The target was a winged helix DNA-binding domain-containing protein from Corynebacterium, possibly a single domain of it: MEERETQSSEAVSPVSLDRYLHTVPRTKICATLWAAKAIPDRNEMKFSKLQKLTCLSESSLSKQLNFLESVGYVRRFRDYGSSRSKDVVWVSLTEKGTLKYEEYVDALKQLLQSGCGSS

The starting binder was a 118-residue nanobody (VHH): QWQLVESGGGLVQAGGSLRLSCTASGFSSIPYVMGWYRQTAGNEREWVAFILLPLFILYADSVKGRFTISRDNAKNTVYLQMNSLKPEDTAVYYCAAVVSPSDQERHWGQGTPVTVSS

Structure prediction before any mutation:
Amino acid sequence: MEERETQSSEAVSPVSLDRYLHTVPRTKICATLWAAKAIPDRNEMKFSKLQKLTCLSESSLSKQLNFLESVGYVRRFRDYGSSRSKDVVWVSLTEKGTLKYEEYVDALKQLLQSGCGSS
Amino acid sequence: QWQLVESGGGLVQAGGSLRLSCTASGFSSIPYVMGWYRQTAGNEREWVAFILLPLFILYADSVKGRFTISRDNAKNTVYLQMNSLKPEDTAVYYCAAVVSPSDQERHWGQGTPVTVSS
């Protein structure tokens, strides 16, 4: 019986908060990329700079990027240097990831505004 | 129990600056989002600025470029630096917190009045 889902769809608000972005590490990563215009046809961001700006460990950032890449929100590519320590990994939001992040921000703004207004 | 303690409000001349602060205490965890609303007499409360992390900040269009929000998680404190103040910024400023992403309940401070005179 899906009565709860029917009631939730009448509200239309819960679906607008993307569950893939609804964690602090993933919000940090996507917000950082978006703010730096690391989006399609604009820029990319170095992994090392993203790590610094998000304050995530290398392993945590790599794990989160693996997930975000698997759901199509980010992409990575590697520029090879003269040695492995000179390799540069670049990260950007995909078109889908950019759209989903912007939708998440709009939904969050609506949530923050509506609670105040309906008091 | 939990508290949001505001300070920094007052009277200032147009063009001046004020810095509001709000310290959260008694919460079971550091609030997910903190920020500010404001309310003028006879009007609905409107959002001003919210911060989740240094690069996840939302500003109302009316304050962009003049107000800066920041957060010190070690002190569980959020700050609102208000520069180039205008008479239309006169309002009671309320600190607000949302504890977790899944909890829509908003926690409110008591408000701190700001008056900007010509």
């Amino acid at each position: 019986m899906e009565e709860r889902e029917t009631q939730s769809s009448e509200a239309v608000s819960p679906v607008s908060l993307d569950r893939y972005l609804h964690t602090v590490p993933r919000t940090k990563i996507c917000a950082t990329l978006w703010a730096a215009k690391a989006i399609p046809d604009r820029n990319e961001m170095k992994f090392s700079k993203l790590q610094k700006l998000t304050c995530l460990s290398e392993s945590s950032l790599s794990k989160q990027l693996n997930f975000l890449e698997s759901v199509g929100y980010v992409r990575r590519f590697r520029d090879y240097g003269s040695s492995r320590s000179k390799d540069v990994v670049w990260v950007s939001l995909t078109e889908k990831g950019t759209l989903k992040y912007e939708e998440y921000v709009d939904a969050l703004k609506q949530l923050l505004q509506s609670g105040c207004g309906s008091s | 129990q939990w508290q949001l303690v505001e300070s920094g409000g007052g009277l200032v001349q147009a063009g001046g600056s004020l810095r509001l602060s709000c310290t959260a205490s008694g919460f079971s965890s550091i609030p997910y989002v903190m920020g500010w609303y404001r309310q003028t007499a006879g009007n609905e409360r409107e959002w001003v600025a919210f911060i989740l992390l240094p690069l996840f900040i939302l500003y109302a269009d009316s304050v962009k470029g003049r107000f800066t929000i920041s957060r010190d998680n070690a002190k569980n404190t959020v700050y609102l630096q208000m520069n180039s103040l205008k008479p239309e910024d006169t309002a009671v400023y309320y600190c607000a917190a949302v504890v977790s992403p899944s909890d829509q309940e908003r926690h409110w401070g008591q408000g701190t009045p700001v008056t900007v005179s010509s």

The site took in the target's C-terminal helix, Tyr101 to Cys116, with its hydrophobic run of Val105, Leu108, Leu111 and Leu112, and the tail beyond. It also included residues between Pro14 and Thr32, among them His22 and Lys28, as well as Leu53 and Thr54. Numbering is sequential along each chain and follows no antibody scheme.

All structures and effects on binding here were computed, not measured. The starting nanobody, which could not be placed reliably on the target, was the first working design.

## Trial 1: positions 56 and 106

Should p.Phe56Val and p.Arg106Met be made together, the prediction ran, recognition of the target would deteriorate. The pair shrank an aromatic side chain in CDR2 and removed a positive charge from CDR3. Neither design had a dependable binding geometry, so contacts could not explain the loss, and the working design stayed as it was.

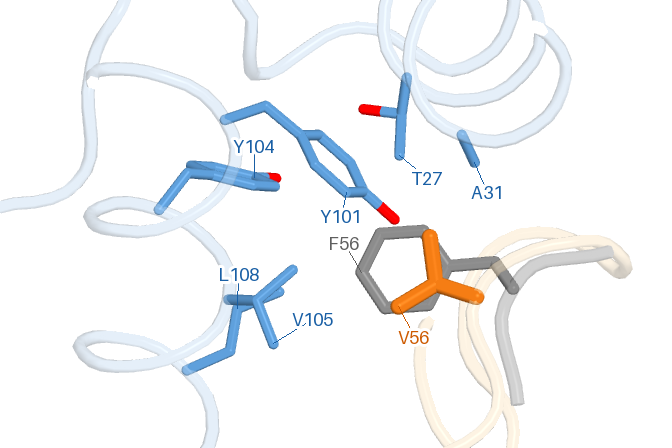
The p.Phe56Val substitution, with the old side chain gray, the new one orange and target residues, including Thr27, Tyr101, Val105 and Leu108, blue. In every panel, a dashed line is a polar contact in that particular model; the description keeps to bonds found in a majority of the models.

## Trial 2: position 50

The substitution p.Phe50Tyr amounted to a predicted downgrade to binding. It added only a hydroxyl to a CDR2 ring. Burying a hydroxyl without a partner is generally costly, but with the nanobody's placement still uncertain, that explanation remained a guess.

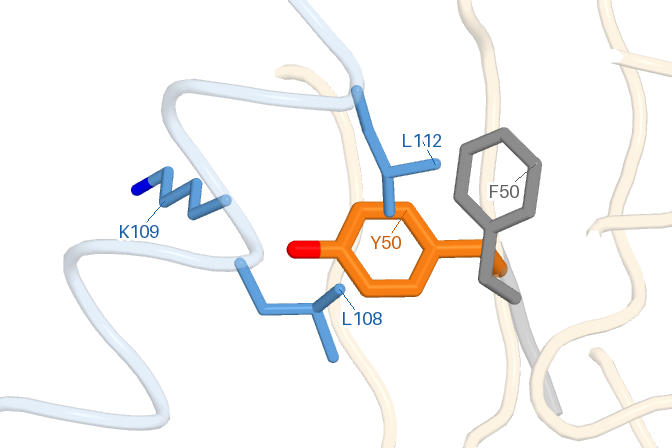
The p.Phe50Tyr substitution beside target Leu108, Lys109 and Leu112.

## Trial 3: position 101

With p.Pro101His in place, the target was predicted to be engaged less well than by the working design. Proline restricts the backbone, so its removal may have loosened CDR3, although there was no trustworthy complex in which to check this.

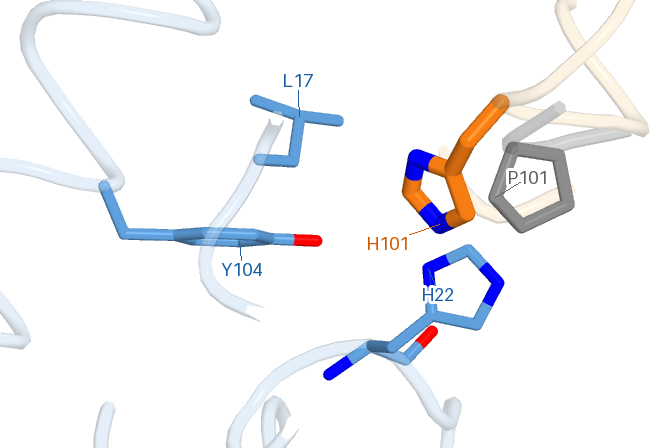
The p.Pro101His substitution with target Leu17, His22 and Tyr104.

## Trial 4: position 50

Were the binder to take on p.Phe50Glu, the computed result would be a loss of binding. The nanobody again found no settled orientation. Both tyrosine and glutamate had now fared worse than phenylalanine, which suggested a preference for a nonpolar side chain here.

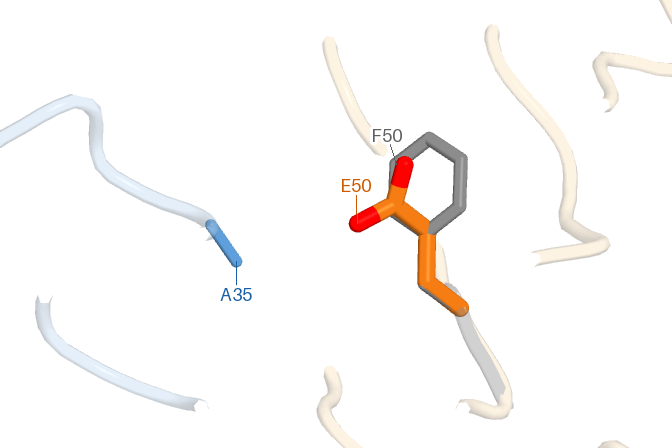
The p.Phe50Glu substitution near target Ala35, with the old binder laid onto the new pose.

## Trial 5: positions 101 and 106

Once p.Pro101Ile and p.Arg106Met were made, predicted recognition of the target deteriorated. Making CDR3 more hydrophobic in this way did not produce a well-defined complex, and the two effects could not be separated. The starting sequence remained the working design.

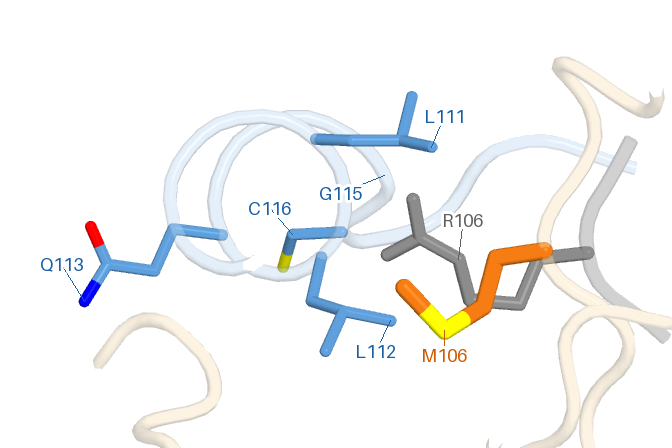
The p.Arg106Met substitution with target Leu111, Leu112, Gln113, Gly115 and Cys116.

## Trial 6: positions 53 and 98

The pair p.Leu53Asp and p.Val98Ile could be thought of as an upgrade to modelled binding. The nanobody now took up a credible position, with Asp53 of its CDR2 against target Lys28 and Ile98 of its CDR3 against target Leu111.

Both matches made chemical sense: a carboxylate suits a neighboring lysine better than leucine does, and isoleucine offers a little more hydrocarbon than valine to a hydrophobic helix face. Either or both could have been responsible. The two were carried forward in the new working design.

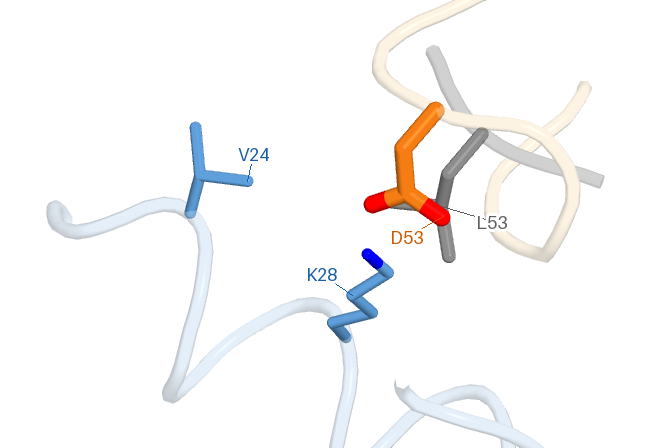
The p.Leu53Asp substitution beside target Val24 and Lys28.

## Trial 7: positions 58 and 106

With p.Leu58Glu and p.Arg106Met in place, computed engagement was worse than for the working design. Binder Leu58 had rested against target Leu108 and Lys109, while binder Arg106 had hydrogen-bonded to the backbone of target Leu111 and lain against Gly115.

The variant could no longer be placed reliably. Glutamate may have been a poor neighbor for the target leucine, despite the lysine nearby, and methionine's side chain cannot donate arginine's hydrogen bond, but the trial did not distinguish these possibilities.

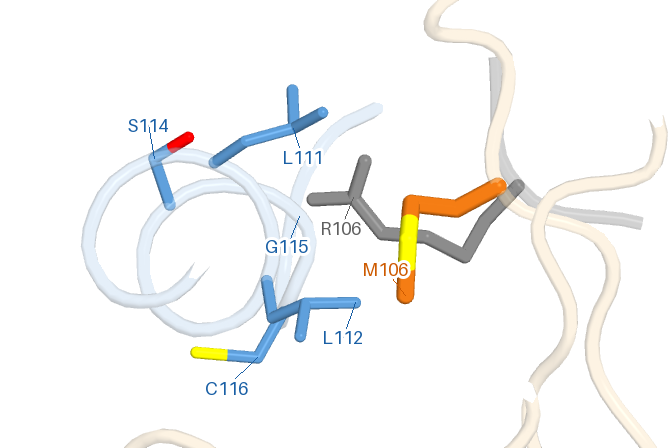
The p.Arg106Met substitution with target Leu111, Leu112, Ser114, Gly115 and Cys116.

## Trial 8: positions 52 and 53

When the binder took on p.Leu52Tyr and p.Asp53Trp, the result was a predicted loss of binding. In the working design, Leu52 had met target Val24 and Asp53 had met target Lys28; with the aromatics, the arrangement became uncertain. The rings may have crowded this part of CDR2, or the negative charge beside the lysine may have been missed. Neither substitution was kept.

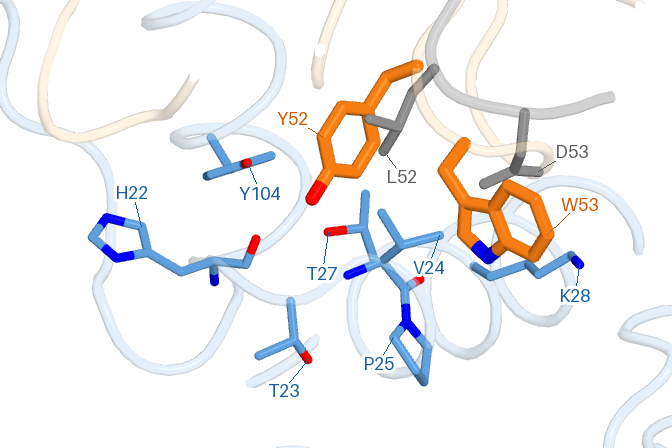
The p.Leu52Tyr and p.Asp53Trp variant laid onto the earlier design's pose, with target residues including His22, Val24, Thr27 and Lys28.

## Trial 9: position 99

Should p.Val99Pro be made, recognition of the target was expected to continue about unaltered. Neither valine nor proline at this CDR3 position touched the target consistently. Elsewhere, binder Tyr32 gained contact with target Leu17, while binder Leu52 and Leu58 parted from target Val24 and Lys109, respectively. These changes may have roughly cancelled, and the working design kept its valine.

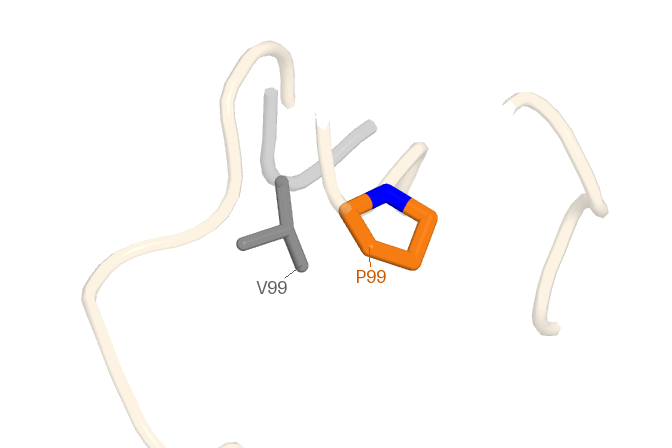
The p.Val99Pro substitution, with no target residue close enough to be drawn.

## Trial 10: position 58

The substitution p.Leu58Phe was essentially neutral for predicted binding. Leucine had touched target Leu108 and Lys109, whereas phenylalanine touched Val105 and Lys109, so the position appeared to tolerate a larger hydrophobe.

Binder Arg106 gained a hydrogen bond to the backbone of target Ser114 but left Gly115. Binder Trp47 also lost target Leu112, and binder Leu52 lost target Val24. With no net advantage, Leu58 stayed.

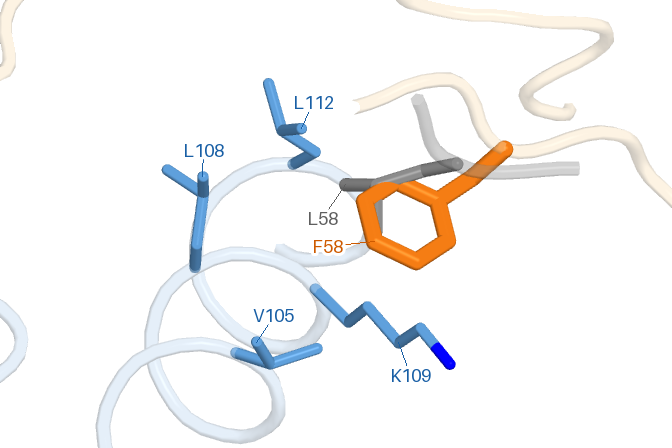
The p.Leu58Phe substitution among target Val105, Leu108, Lys109 and Leu112.

## Trial 11: position 106

With p.Arg106His in place, the target was predicted to be engaged better than by the working design. Histidine gave up arginine's hydrogen bond to the backbone of target Leu111 and instead sat against that residue, while staying in touch with Gly115.

The binder's framework gained contacts too. Its Tyr37 reached target Gly115, and its Arg45 hydrogen-bonded to the backbone of that glycine and paired, main chain to main chain, with target Gly117. A compact ring plausibly let the end of the helix settle against the framework while still supplying a surface of its own. His106 joined the working design.

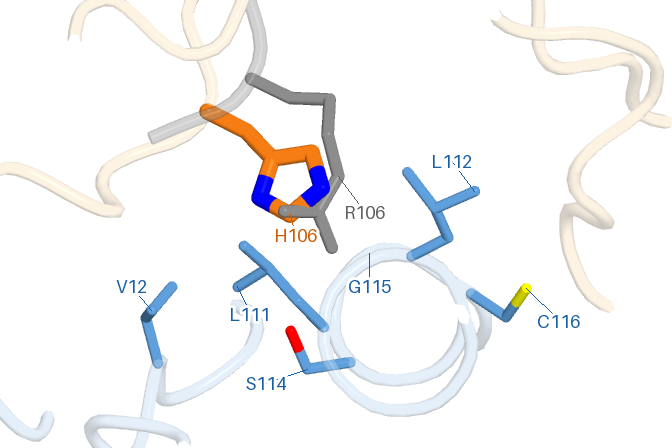
The p.Arg106His substitution with target residues including Leu111, Leu112, Gly115 and Cys116.

## Trial 12: positions 104 and 106

Were the binder to take on p.Gln104Thr and p.His106Met, the modelled result would be a large loss of binding. Binder Gln104 had hydrogen-bonded to the backbone of target Val15 and lain against both Val15 and Leu111, bridging the target's N-terminal loop and C-terminal helix. Binder His106 had contacted target Leu111 and Gly115.

The variant had no dependable placement. Threonine may have been too short to make the bridge, and methionine a poor stand-in for the ring, though their shares of the loss were unknown.

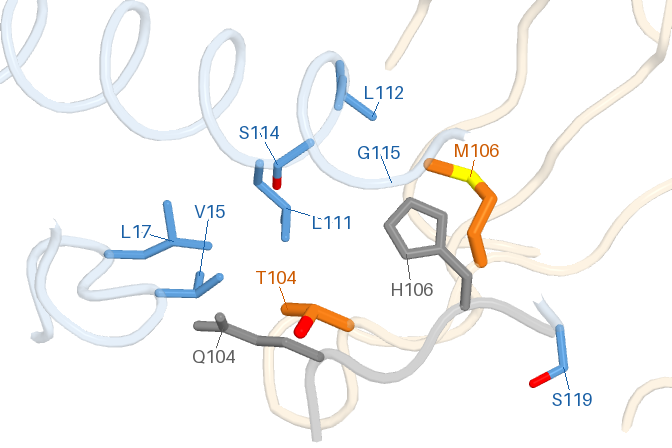
The p.Gln104Thr and p.His106Met substitutions with target residues including Val15, Leu17, Leu111 and Gly115.

## Trial 13: positions 103 and 106

When p.Asp103Met and p.His106Ala were made, computed recognition deteriorated. Position 103 had no persistent target contact before or after. Ala106 touched target Leu111 and Leu112, where histidine had touched Leu111 and Gly115, and the nanobody shifted.

Binder Tyr32 picked up target His22 and Val24, and the backbone of binder Arg45 hydrogen-bonded to target Gln113. However, binder Tyr37 lost its hydrogen bond to the backbone of target Leu112 and its contact with Gly115, and binder Glu44 left target Gly117. A poorer fit around the helix end may have outweighed the gains, but neither substitution could be blamed alone.

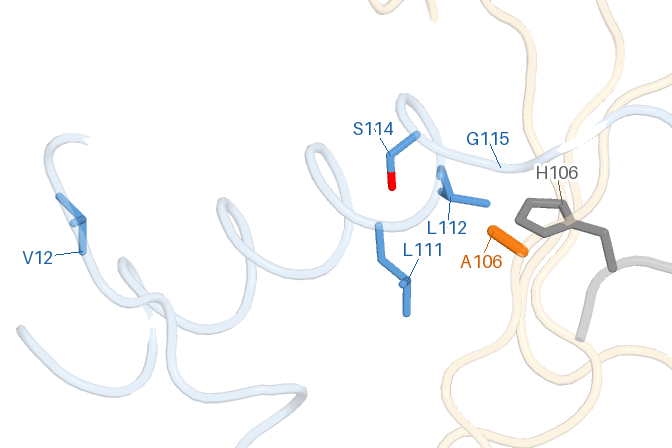
The p.His106Ala substitution with target Val12, Leu111, Leu112, Ser114 and Gly115.

## Trial 14: position 101

On its own, p.Pro101Ile was a downgrade to predicted binding. Proline had leaned on target His22; isoleucine met Leu17 instead, and over in CDR2, binder Asp53 lost target Lys28. Since histidine had also done worse here, proline's compact ring or its restraint on the backbone probably helped to position CDR3.

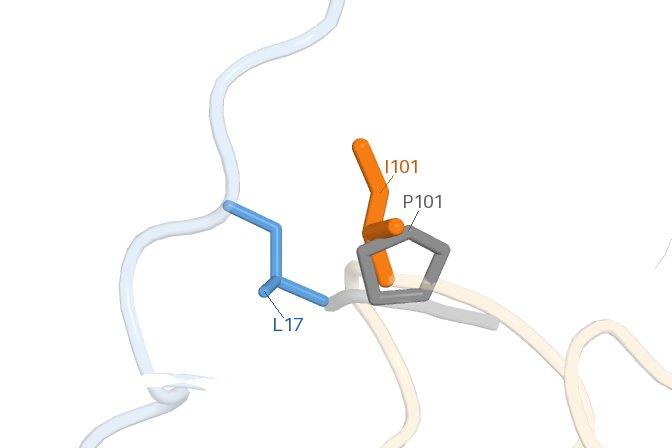
The p.Pro101Ile substitution near target Leu17, with the old binder laid onto the new pose.

## Trial 15: position 104

With p.Gln104Leu in place, modelled engagement was far worse than for the working design. The complex became ill-defined, and this time position 104 alone was responsible. Leucine is similar to glutamine in size and might have suited target Val15 and Leu111, but its side chain cannot hydrogen-bond to the Val15 backbone. The likely requirement was a polar group with glutamine's reach, which would also fit the earlier threonine variant.

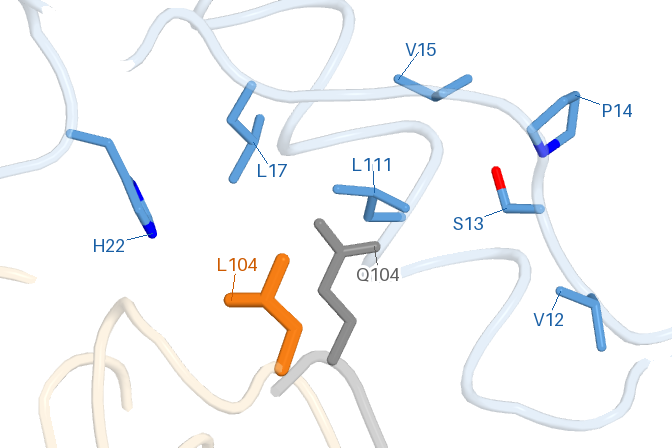
The p.Gln104Leu substitution with target residues including Pro14, Val15, Leu17 and Leu111.

## Trial 16: position 33

When the binder took on p.Val33Leu, the result was a large improvement in predicted binding. Valine at this CDR1 position had made no lasting contact, and leucine only grazed target Leu108, which hardly explained the gain.

The clearer change was next door, where binder Tyr32 came to lie against target His22 and Val24 and hydrogen-bonded to Thr27. The longer side chain may have adjusted CDR1 so as to present that tyrosine better. Binder Arg45 lost its main-chain hydrogen bond with target Gly117, and binder Trp47 left target Cys116, apparently at little cost. Leu33 was carried forward.

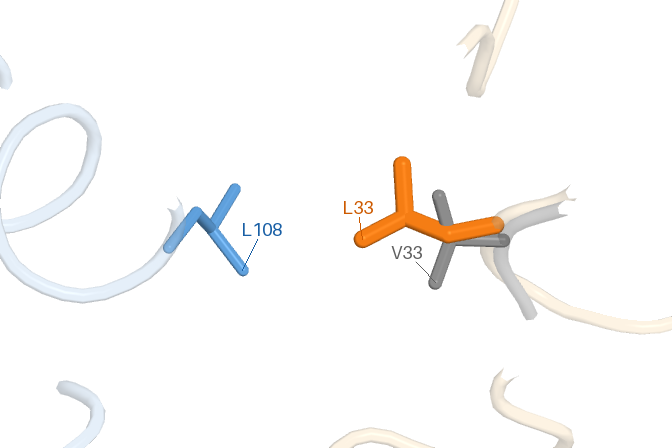
The p.Val33Leu substitution beside target Leu108.

## The resulting design

The best design carried p.Val33Leu, p.Leu53Asp, p.Val98Ile and p.Arg106His. It had a confidently modelled interface and was predicted to bind far better than the starting nanobody.

Its sequence was: QWQLVESGGGLVQAGGSLRLSCTASGFSSIPYLMGWYRQTAGNEREWVAFILDPLFILYADSVKGRFTISRDNAKNTVYLQMNSLKPEDTAVYYCAAIVSPSDQEHHWGQGTPVTVSS

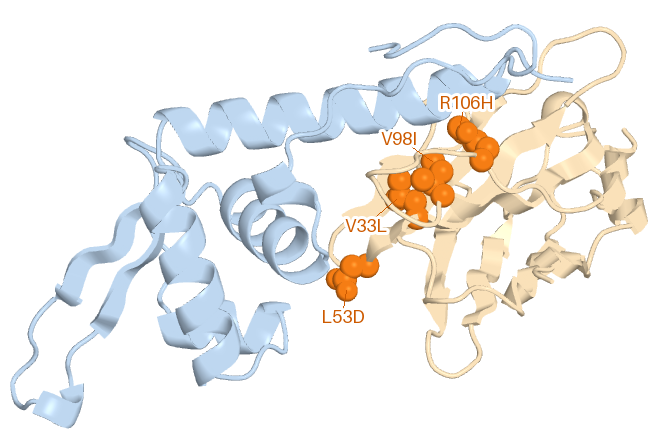
The whole final complex, with the target pale blue, the binder pale orange and the side chains that differ from the start as orange spheres.

## What the predictions favored

The predictions favored a largely hydrophobic surface against the target's C-terminal helix. Binder Trp47 and Phe50 covered target Leu112, binder Ile98 met target Leu111, and binder Phe56 lay among target Thr27, Tyr101, Val105 and Leu108. Leucine and phenylalanine served about equally at binder position 58. Around target Gly115, histidine was preferred to arginine at binder position 106, with framework Trp108 alongside and framework Tyr37 and Arg45 hydrogen-bonding to the target backbone.

Toward the target's N-terminus, they favored well-placed polar groups: binder Gln104 reaching the backbone of target Val15, binder Asp53 in a salt bridge with target Lys28, and binder Tyr32 hydrogen-bonding to target Thr27 and Tyr104. Leucine was preferred to valine at binder position 33, probably for an indirect reason. Binder Pro101, Leu52 and Leu55 added nonpolar contact with target His22, Val24 and Thr54, respectively.

The predictions argued most strongly against giving up the amide of binder Gln104, and also against replacing Pro101 or making position 50 more polar. Bulky aromatics at 52 and 53, valine at 56, glutamate at 58, methionine at 103, and methionine or alanine at 106 appeared only in unfavorable pairs, so the case against each was less certain.